A binder for this site has to cover nonpolar side chains that are interspersed with charged ones, mostly basic, across a surface of loops and helices. Burying the nonpolar groups is generally favorable, but any polar group buried alongside them needs a partner to make up for the water it loses.

The target is a peptidoglycan-binding domain-containing protein from Cronobacter, possibly just one domain of it: MRHYHKPRIFRLSGSVGACSSNNSEDVAKIQENIIEAGYSRKTGRSIKRDDKCSADTIEAIRWYQRLLNISVTGLCQSHGYLVC

The starting binder is a nanobody: EVQLVESGGGLVEAGGSLRLSCVASGLTSDDFVMAWFRQVPGQEREFVSHILWSDGDTYYADSVKGRFTISRDNAKNAMYLQMNELKPDDTAVYYCAALTYVEDDEGYYLPKLFWGQGTQVTVSS

In silico complex, binder last:
Amino acid sequence: MRHYHKPRIFRLSGSVGACSSNNSEDVAKIQENIIEAGYSRKTGRSIKRDDKCSADTIEAIRWYQRLLNISVTGLCQSHGYLVC
Amino acid sequence: EVQLVESGGGLVEAGGSLRLSCVASGLTSDDFVMAWFRQVPGQEREFVSHILWSDGDTYYADSVKGRFTISRDNAKNAMYLQMNELKPDDTAVYYCAALTYVEDDEGYYLPKLFWGQGTQVTVSS
């Protein structure tokens, strides 16, 4: 059963999270990757594809970081891995 | 299953050079990033460099920029790290890593980070 398209690997142009540049294209890509990983189905929470790094998006980033087994900061750094 | 095997570590005098290799198996598309990290005991793993496999785009940590060069050989599914002008501060265990997406049983694509076993680099003064 296929729900979503395979996400593309990309490099952030700036950081995404609290007190970050939060470029709208970067935020949108992160939101899309989180949604396509099944965030709502797997957690019962949701985020919007609104290109804005709200508190809901920061919590979703923390969930995504747990999937990667990396530091759970809610902050995806620029010039590193595409999704944190 | 993805497996990463590093080689090329060793002992070298300051100012010298080493070349690390990482051979990947189990990666079935070109949509992944490979990276080098390094770790000194008691510290967190430090990002060194990455390469996006699809187009060869590279990025370096400031501490190694200009001295280290990451490269790839698509035919061998291998990544290399040429380390020049080595300093004692470069002493660490160097890890190969790969980031890709893995489909789960519901059709979602989850990010997954794979690690090699590490190779020791020691730079003597």

Every structure and binding outcome here comes from computation rather than experiment. Residues are numbered sequentially along each chain, not by an antibody scheme. Replacements are always in the nanobody, and each candidate is compared with the parent sequence, meaning the best design so far.

## Candidate 1

D57Q/Y101W/Y108L is predicted to bind more weakly. In CDR2, neutral Gln57 loses the salt bridge that Asp57 makes with target Arg11. In CDR3, Trp101 reaches target Lys6 and Val83 but trades a hydrogen bond to target Asn33 for one to the Pro7 backbone. Leu108 gives up the tyrosine's packing against target Ala37, Arg41 and Lys42. Any of these could contribute, and the starting design remains the parent.

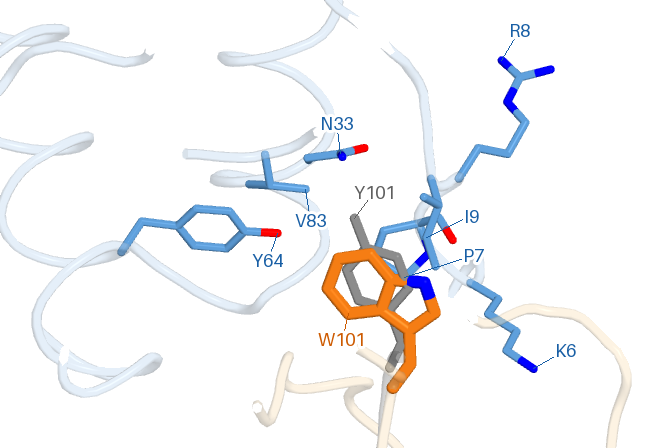
Y101W near target Pro7, Ile9 and Asn33, with the old side chain gray, the new one orange and target residues blue. Only one of the repeated predictions is pictured each time, with dashes for its possible hydrogen bonds; a bond that most other predictions lack is treated as absent in the text.

## Candidate 2

Y101I/Y109F/L110I, all in CDR3, is expected to enhance affinity. Ile101 drops the hydrogen bond to target Asn33, still lies against Ile9, and bonds to Lys6 through its own backbone. Phe109 keeps its contacts along target His5 to Pro7 and adds Tyr4 and Glu36, pairing backbone to backbone with the latter. Ile110 touches target Ala37, as leucine does.

Shedding two hydroxyls may let the loop settle more snugly, although the individual effects cannot be separated. All three replacements are carried forward.

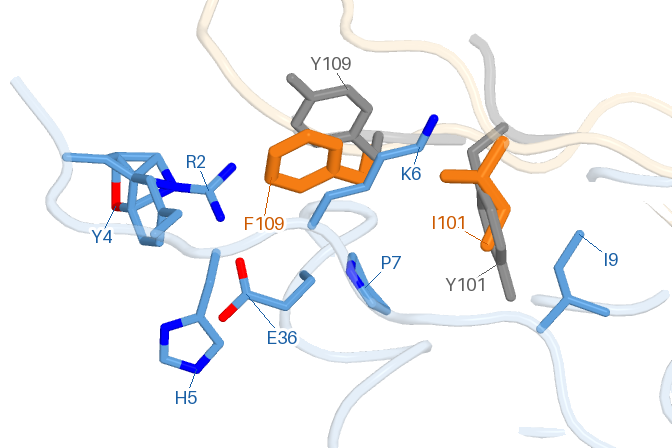
Y109F and Y101I beside target Lys6, Pro7, Ile9 and Glu36.

## Candidate 3

F32Y/H50W leaves predicted binding about the same. CDR1 position 32 only grazes target Ile9 with either ring. In CDR2, Trp50 exchanges histidine's hydrogen bond to target Tyr81 for one to the His79 backbone and reaches Arg11, while binder Leu52 loses contact with target Ile9. Gains and losses may cancel, and neither replacement is kept.

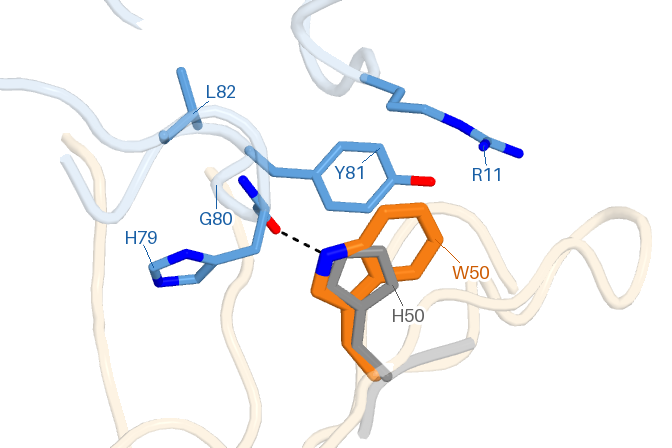
H50W among target Arg11, His79 and Tyr81.

## Candidate 4

V33Y/D104Q/P111M is predicted to be severely damaging, and no reliable binding mode emerges. In the parent sequence, Val33 sits against target Ile9, Tyr81 and Leu82, Asp104 pairs with target Lys42, and Pro111 rests on the helical target residues Tyr64, Leu67 and Leu68. Enlarging two closely packed side chains while removing a charge may be too disruptive, but the cause is unresolved.

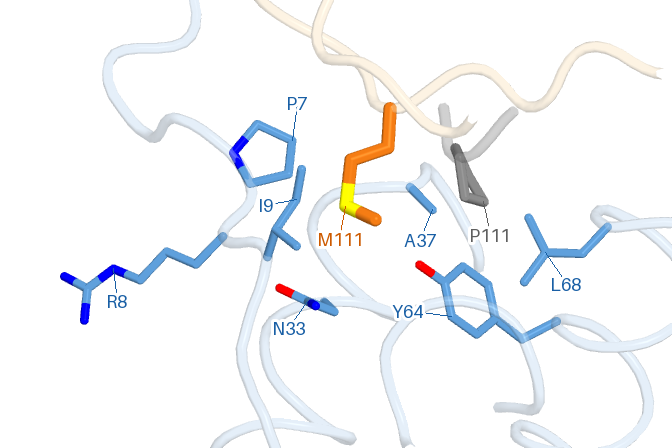
P111M with target Ala37, Tyr64 and Leu68.

## Candidate 5

F32Y/A35Y, both in CDR1, is predicted to be tolerated, with no clear gain. Tyr32 again only brushes target Ile9. Where Ala35 touches target Leu82, Tyr35 makes marginal contact with Tyr81, so the added bulk appears to buy little. The parent sequence stays.

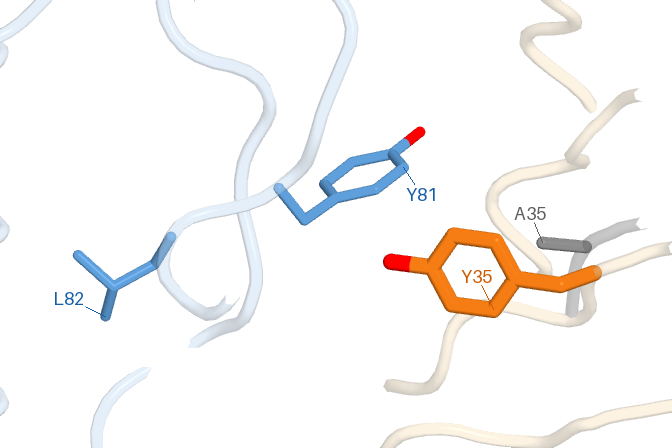
A35Y next to target Tyr81 and Leu82.

## Candidate 6

A35Y/V102P is superior by the score. This time Tyr35 hydrogen-bonds to the backbone of target Tyr81 and Leu82. CDR3 position 102 has no persistent target contact as valine or proline, but binder Ile101 and Phe109 now lie against target Arg8, while the salt bridge from binder Asp104 to target Lys42 disappears.

Proline restricts the backbone and may favor a better loop shape. Since Tyr35 brings no gain alongside F32Y, it is hard to credit the tyrosine alone. Both replacements join the parent sequence.

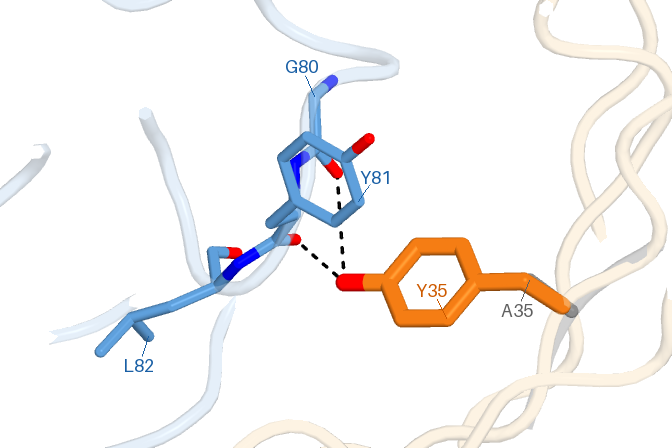
A35Y beside target Gly80, Tyr81 and Leu82.

## Candidate 7

F32G/V33K/E106T is expected to reduce affinity. Gly32, like phenylalanine, hardly meets target Ile9, but it could loosen CDR1. Lys33 keeps valine's contact with target Ile9 and adds Val83, at the possible cost of putting a charge among nonpolar groups. Thr106 in CDR3 loses the glutamate's salt bridge to target Arg41. The set is dropped without a single identifiable cause.

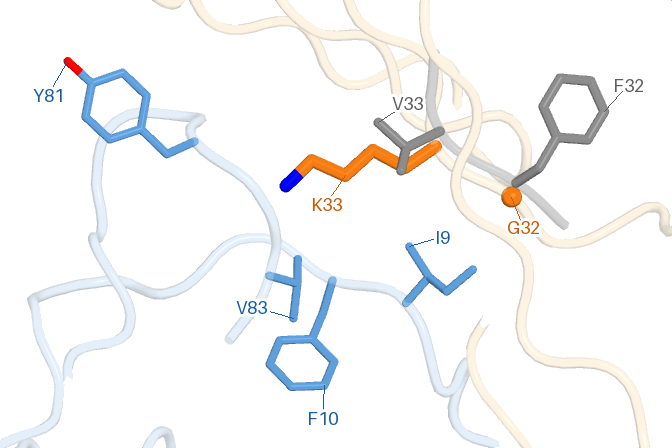
V33K and F32G near target Ile9, Phe10 and Val83.

## Candidate 8

Y35A/I101Y/F109Y is predicted to bind far more weakly. Ala35 cannot make the hydrogen bonds to the target backbone at Tyr81 and Leu82. Tyr101 stays against target Arg8 and Ile9 but loses isoleucine's contact with Leu82, while Tyr109 preserves the backbone pairing with target Glu36. Binder Asp104 regains its salt bridge to target Lys42, which evidently does not compensate. None of these reversions is kept.

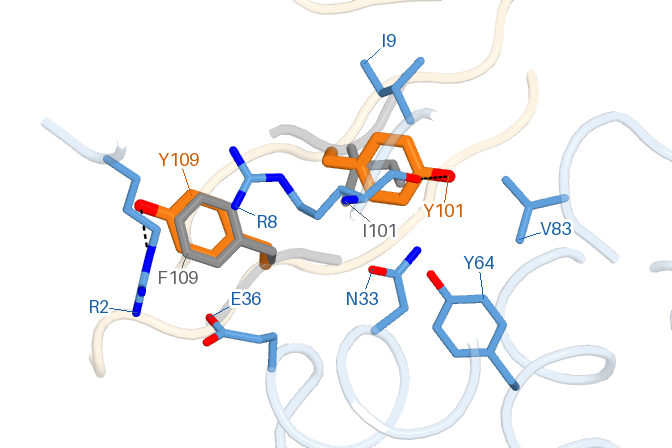
F109Y and I101Y with target Arg8, Ile9 and Glu36.

## Candidate 9

With Y35T/F109Y, predicted binding is essentially unchanged. Thr35 makes no lasting target contact, so Tyr35's hydrogen bonds seem dispensable here. Tyr109 retains both the packing against target Arg8 and the backbone bond to Glu36, suggesting room for a hydroxyl. The parent sequence is retained.

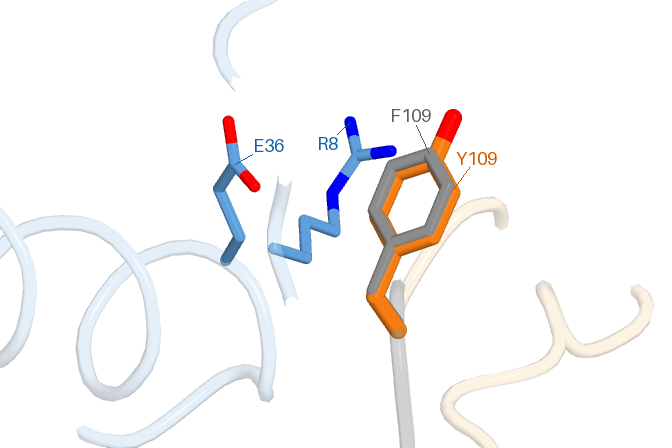
F109Y alongside target Arg8 and Glu36.

## Candidate 10

Y59V/P111H is predicted to diminish binding sharply, leaving no trustworthy model of the complex. The replacements remove the Tyr59 ring in CDR2, which lies against target Arg11 and His79, and put a larger, polar side chain where Pro111 meets target Tyr64, Leu67 and Leu68. Either could be responsible, and both are discarded.

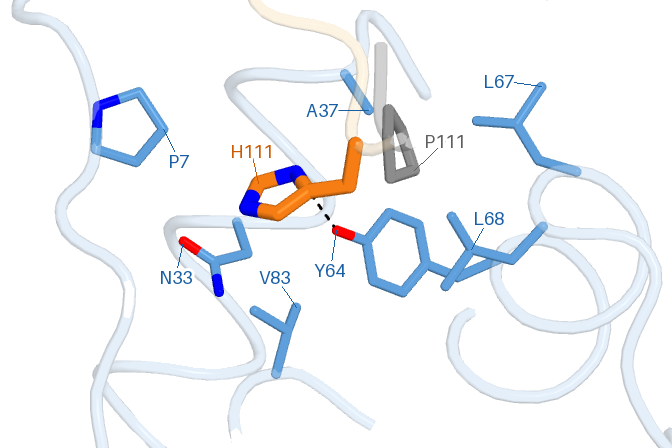
P111H with target Tyr64, Leu67 and Leu68.

## Candidate 11

Y35A/F109Y is about level with the parent sequence by the score. Ala35 loses the tyrosine's hydrogen bonds, and Tyr109 keeps its contacts with target Arg8 and Glu36.

Although it is not adopted, this candidate is informative because it differs from candidate 8 only in keeping Ile101. That isolates I101Y as the source of the large predicted loss in this background. A compact aliphatic side chain probably fits beside target Arg8 and Ile9 better than a phenol ring.

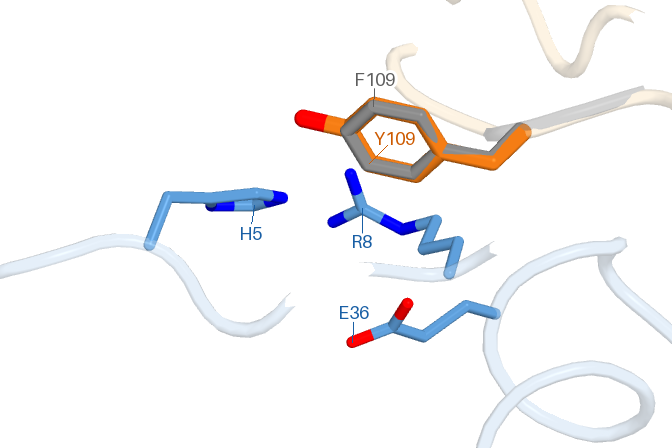
F109Y near target His5, Arg8 and Glu36.

## Candidate 12

T100F/F109D is inferior by the score. In CDR3, Thr100 only skims target Ile9, and Phe100 finds no stable contact. Asp109 keeps the backbone bond to target Glu36 and forms salt bridges with Arg2 and Arg8, but it also brings its negative charge close to Glu36. Repulsion and loss of the ring may outweigh the new ion pairs, though Phe100 could also contribute. The parent sequence stands.

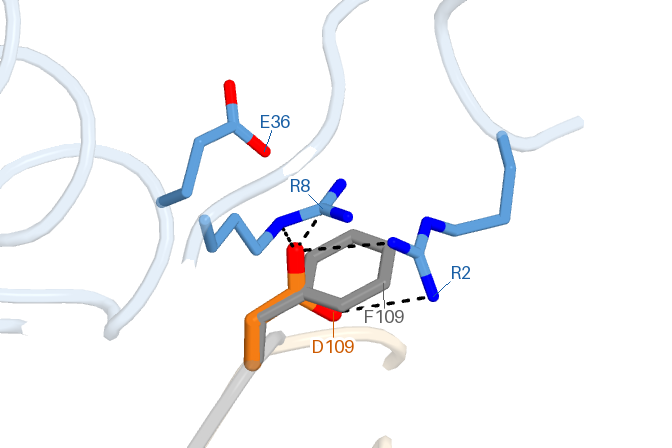
F109D among target Arg2, Arg8 and Glu36.

## Candidate 13

V33T/T58I is predicted to be tolerated, with no real advantage. Threonine has nearly valine's shape, which probably explains why Thr33 still sits against target Ile9. In CDR2, Ile58 gives up only a glancing contact with target Arg11. Neither is carried forward.

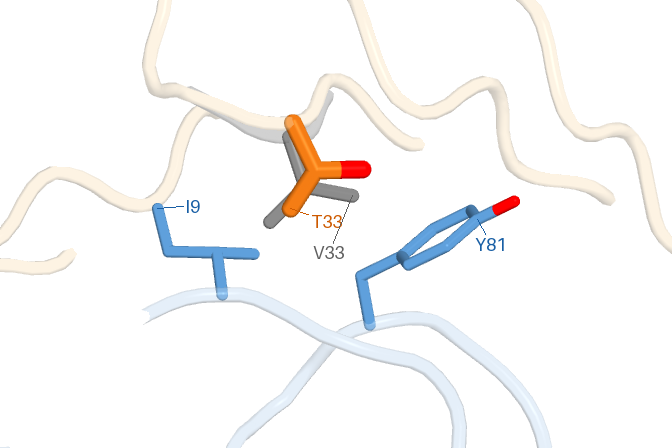
V33T next to target Ile9 and Tyr81.

## Candidate 14

H50W/T100I is predicted to boost binding. In this parent sequence, His50 makes only light contact with target Arg11, His79 and Gly80. The larger Trp50 packs against Arg11 and Leu82 and hydrogen-bonds to the Ser78 backbone. Ile100 remains at the fringe of target Ile9, while binder Asp31 gains contact with target Pro7 and hydrogen bonds to the backbone of Arg8 and Ile9.

The indole plausibly fills space that histidine leaves open. However, H50W gives no net gain in candidate 3, so its value may depend on Ile100 or the surrounding sequence. Both replacements are kept.

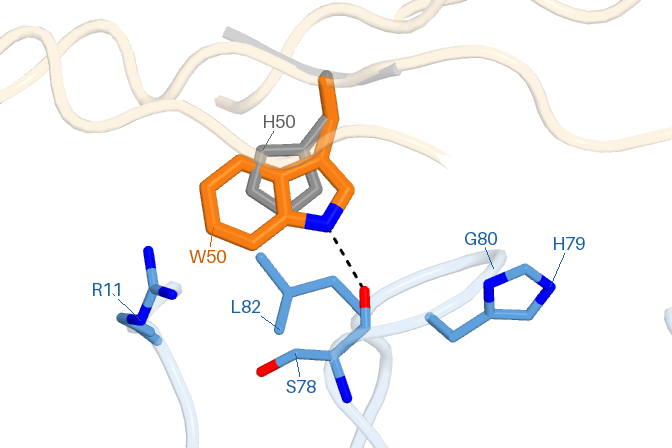
H50W with target Arg11, Ser78 and Leu82.

## Candidate 15

D31F/Y59S/F109L is expected to reduce affinity greatly, and the binder shifts on the target. Phe31 touches target Lys6 but cannot make the aspartate's hydrogen bonds. Ser59 loses the ring's packing against target Ser78 and His79. Leu109 keeps the Glu36 backbone pairing but leaves target Arg8, and binder Trp50 loses its bond to target Ser78. With several supports gone together, blame cannot be assigned, and the set is dropped.

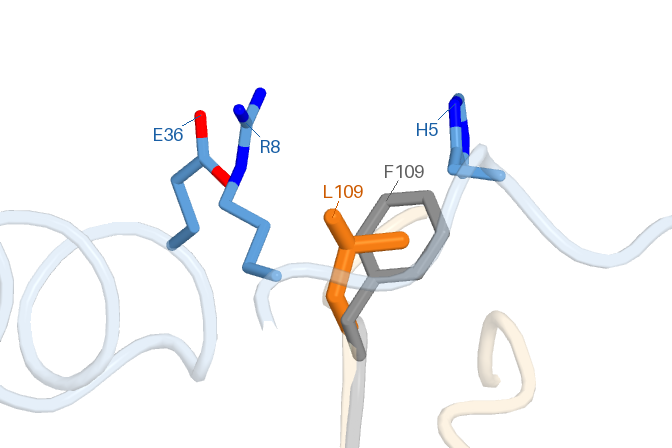
F109L near target His5, Arg8 and Glu36.

## Candidate 16

Y35F/Y59H/Y108T is far inferior by the score. Phe35 still touches target Tyr81 but lacks the hydroxyl that bonds to its backbone, and His59 keeps target His79 but loses Ser78. Thr108 hydrogen-bonds to target Arg41, yet covers only Ala37 where tyrosine also spans Gly38 and Arg41. Hydrogen bonds from binder Asp31 and Trp50 are lost too.

Because position 35 accepts smaller residues in earlier candidates, positions 59 and 108 are the likelier causes. The parent sequence is unchanged.

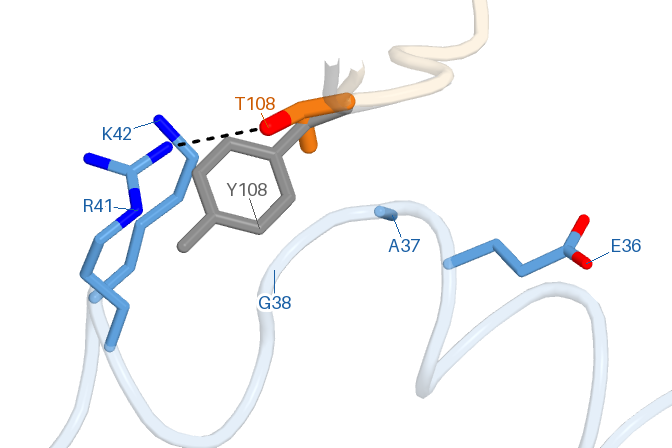
Y108T beside target Ala37, Gly38 and Arg41.

## Candidate 17

F109Q/P111W is predicted to be highly damaging, with no dependable placement of the binder. Glutamine removes the ring that lies against target Arg8 and Glu36, and tryptophan adds considerable bulk where proline meets target Tyr64, Leu67 and Leu68. Every candidate that replaces Pro111 loses a credible binding mode, which suggests a tight fit or a needed backbone bend, although each also carries other replacements.

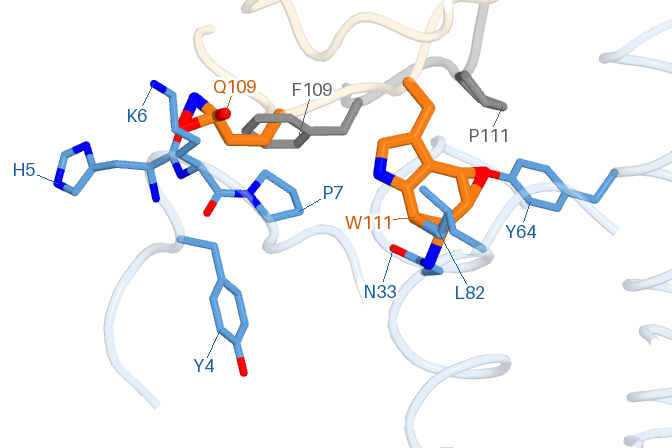
P111W and F109Q with target His5, Pro7 and Tyr64.

## What the predictions favor

The best design is candidate 14, which carries A35Y/H50W/T100I/Y101I/V102P/Y109F/L110I. It has a confidently modelled interface and is predicted to bind far more tightly than the starting nanobody.

Its sequence is: EVQLVESGGGLVEAGGSLRLSCVASGLTSDDFVMYWFRQVPGQEREFVSWILWSDGDTYYADSVKGRFTISRDNAKNAMYLQMNELKPDDTAVYYCAALIIPEDDEGYFIPKLFWGQGTQVTVSS

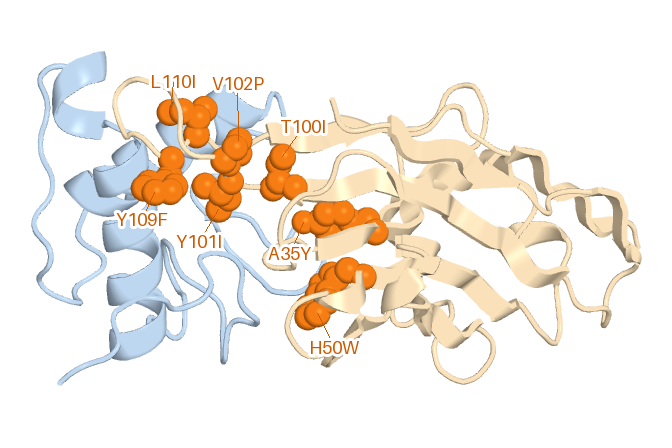
The whole final complex, with the target pale blue, the binder pale orange and side chains that differ from the start as orange spheres.

Along the target's Pro7 to Arg11 loop, the predictions favor compact side chains around Ile9. Isoleucine over tyrosine at binder position 101 is the best-isolated preference, and valine or threonine suits position 33. Binder Asp31 bonds to this loop's backbone, and Asp57 pairs with target Arg11.

On the target helices, they favor proline at binder position 111 against Tyr64, Leu67 and Leu68, tyrosine at 108 across Ala37 to Arg41, and phenylalanine or tyrosine at 109 beside Glu36. At the target's Ser78 to Val83 loop, they favor binder Tyr59 and, in the final background, Trp50, while framework Phe37, Phe47 and Trp115 add aromatic packing. Position 35 is comparatively forgiving. Most of these preferences are inferred from combined replacements.

The changes to avoid are enlarging binder Pro111, shrinking Tyr59 or Tyr108, and placing bulky or charged groups at position 33 or an acid next to target Glu36. New salt bridges on this surface do not by themselves signal tighter predicted binding, so preserve the close packing first.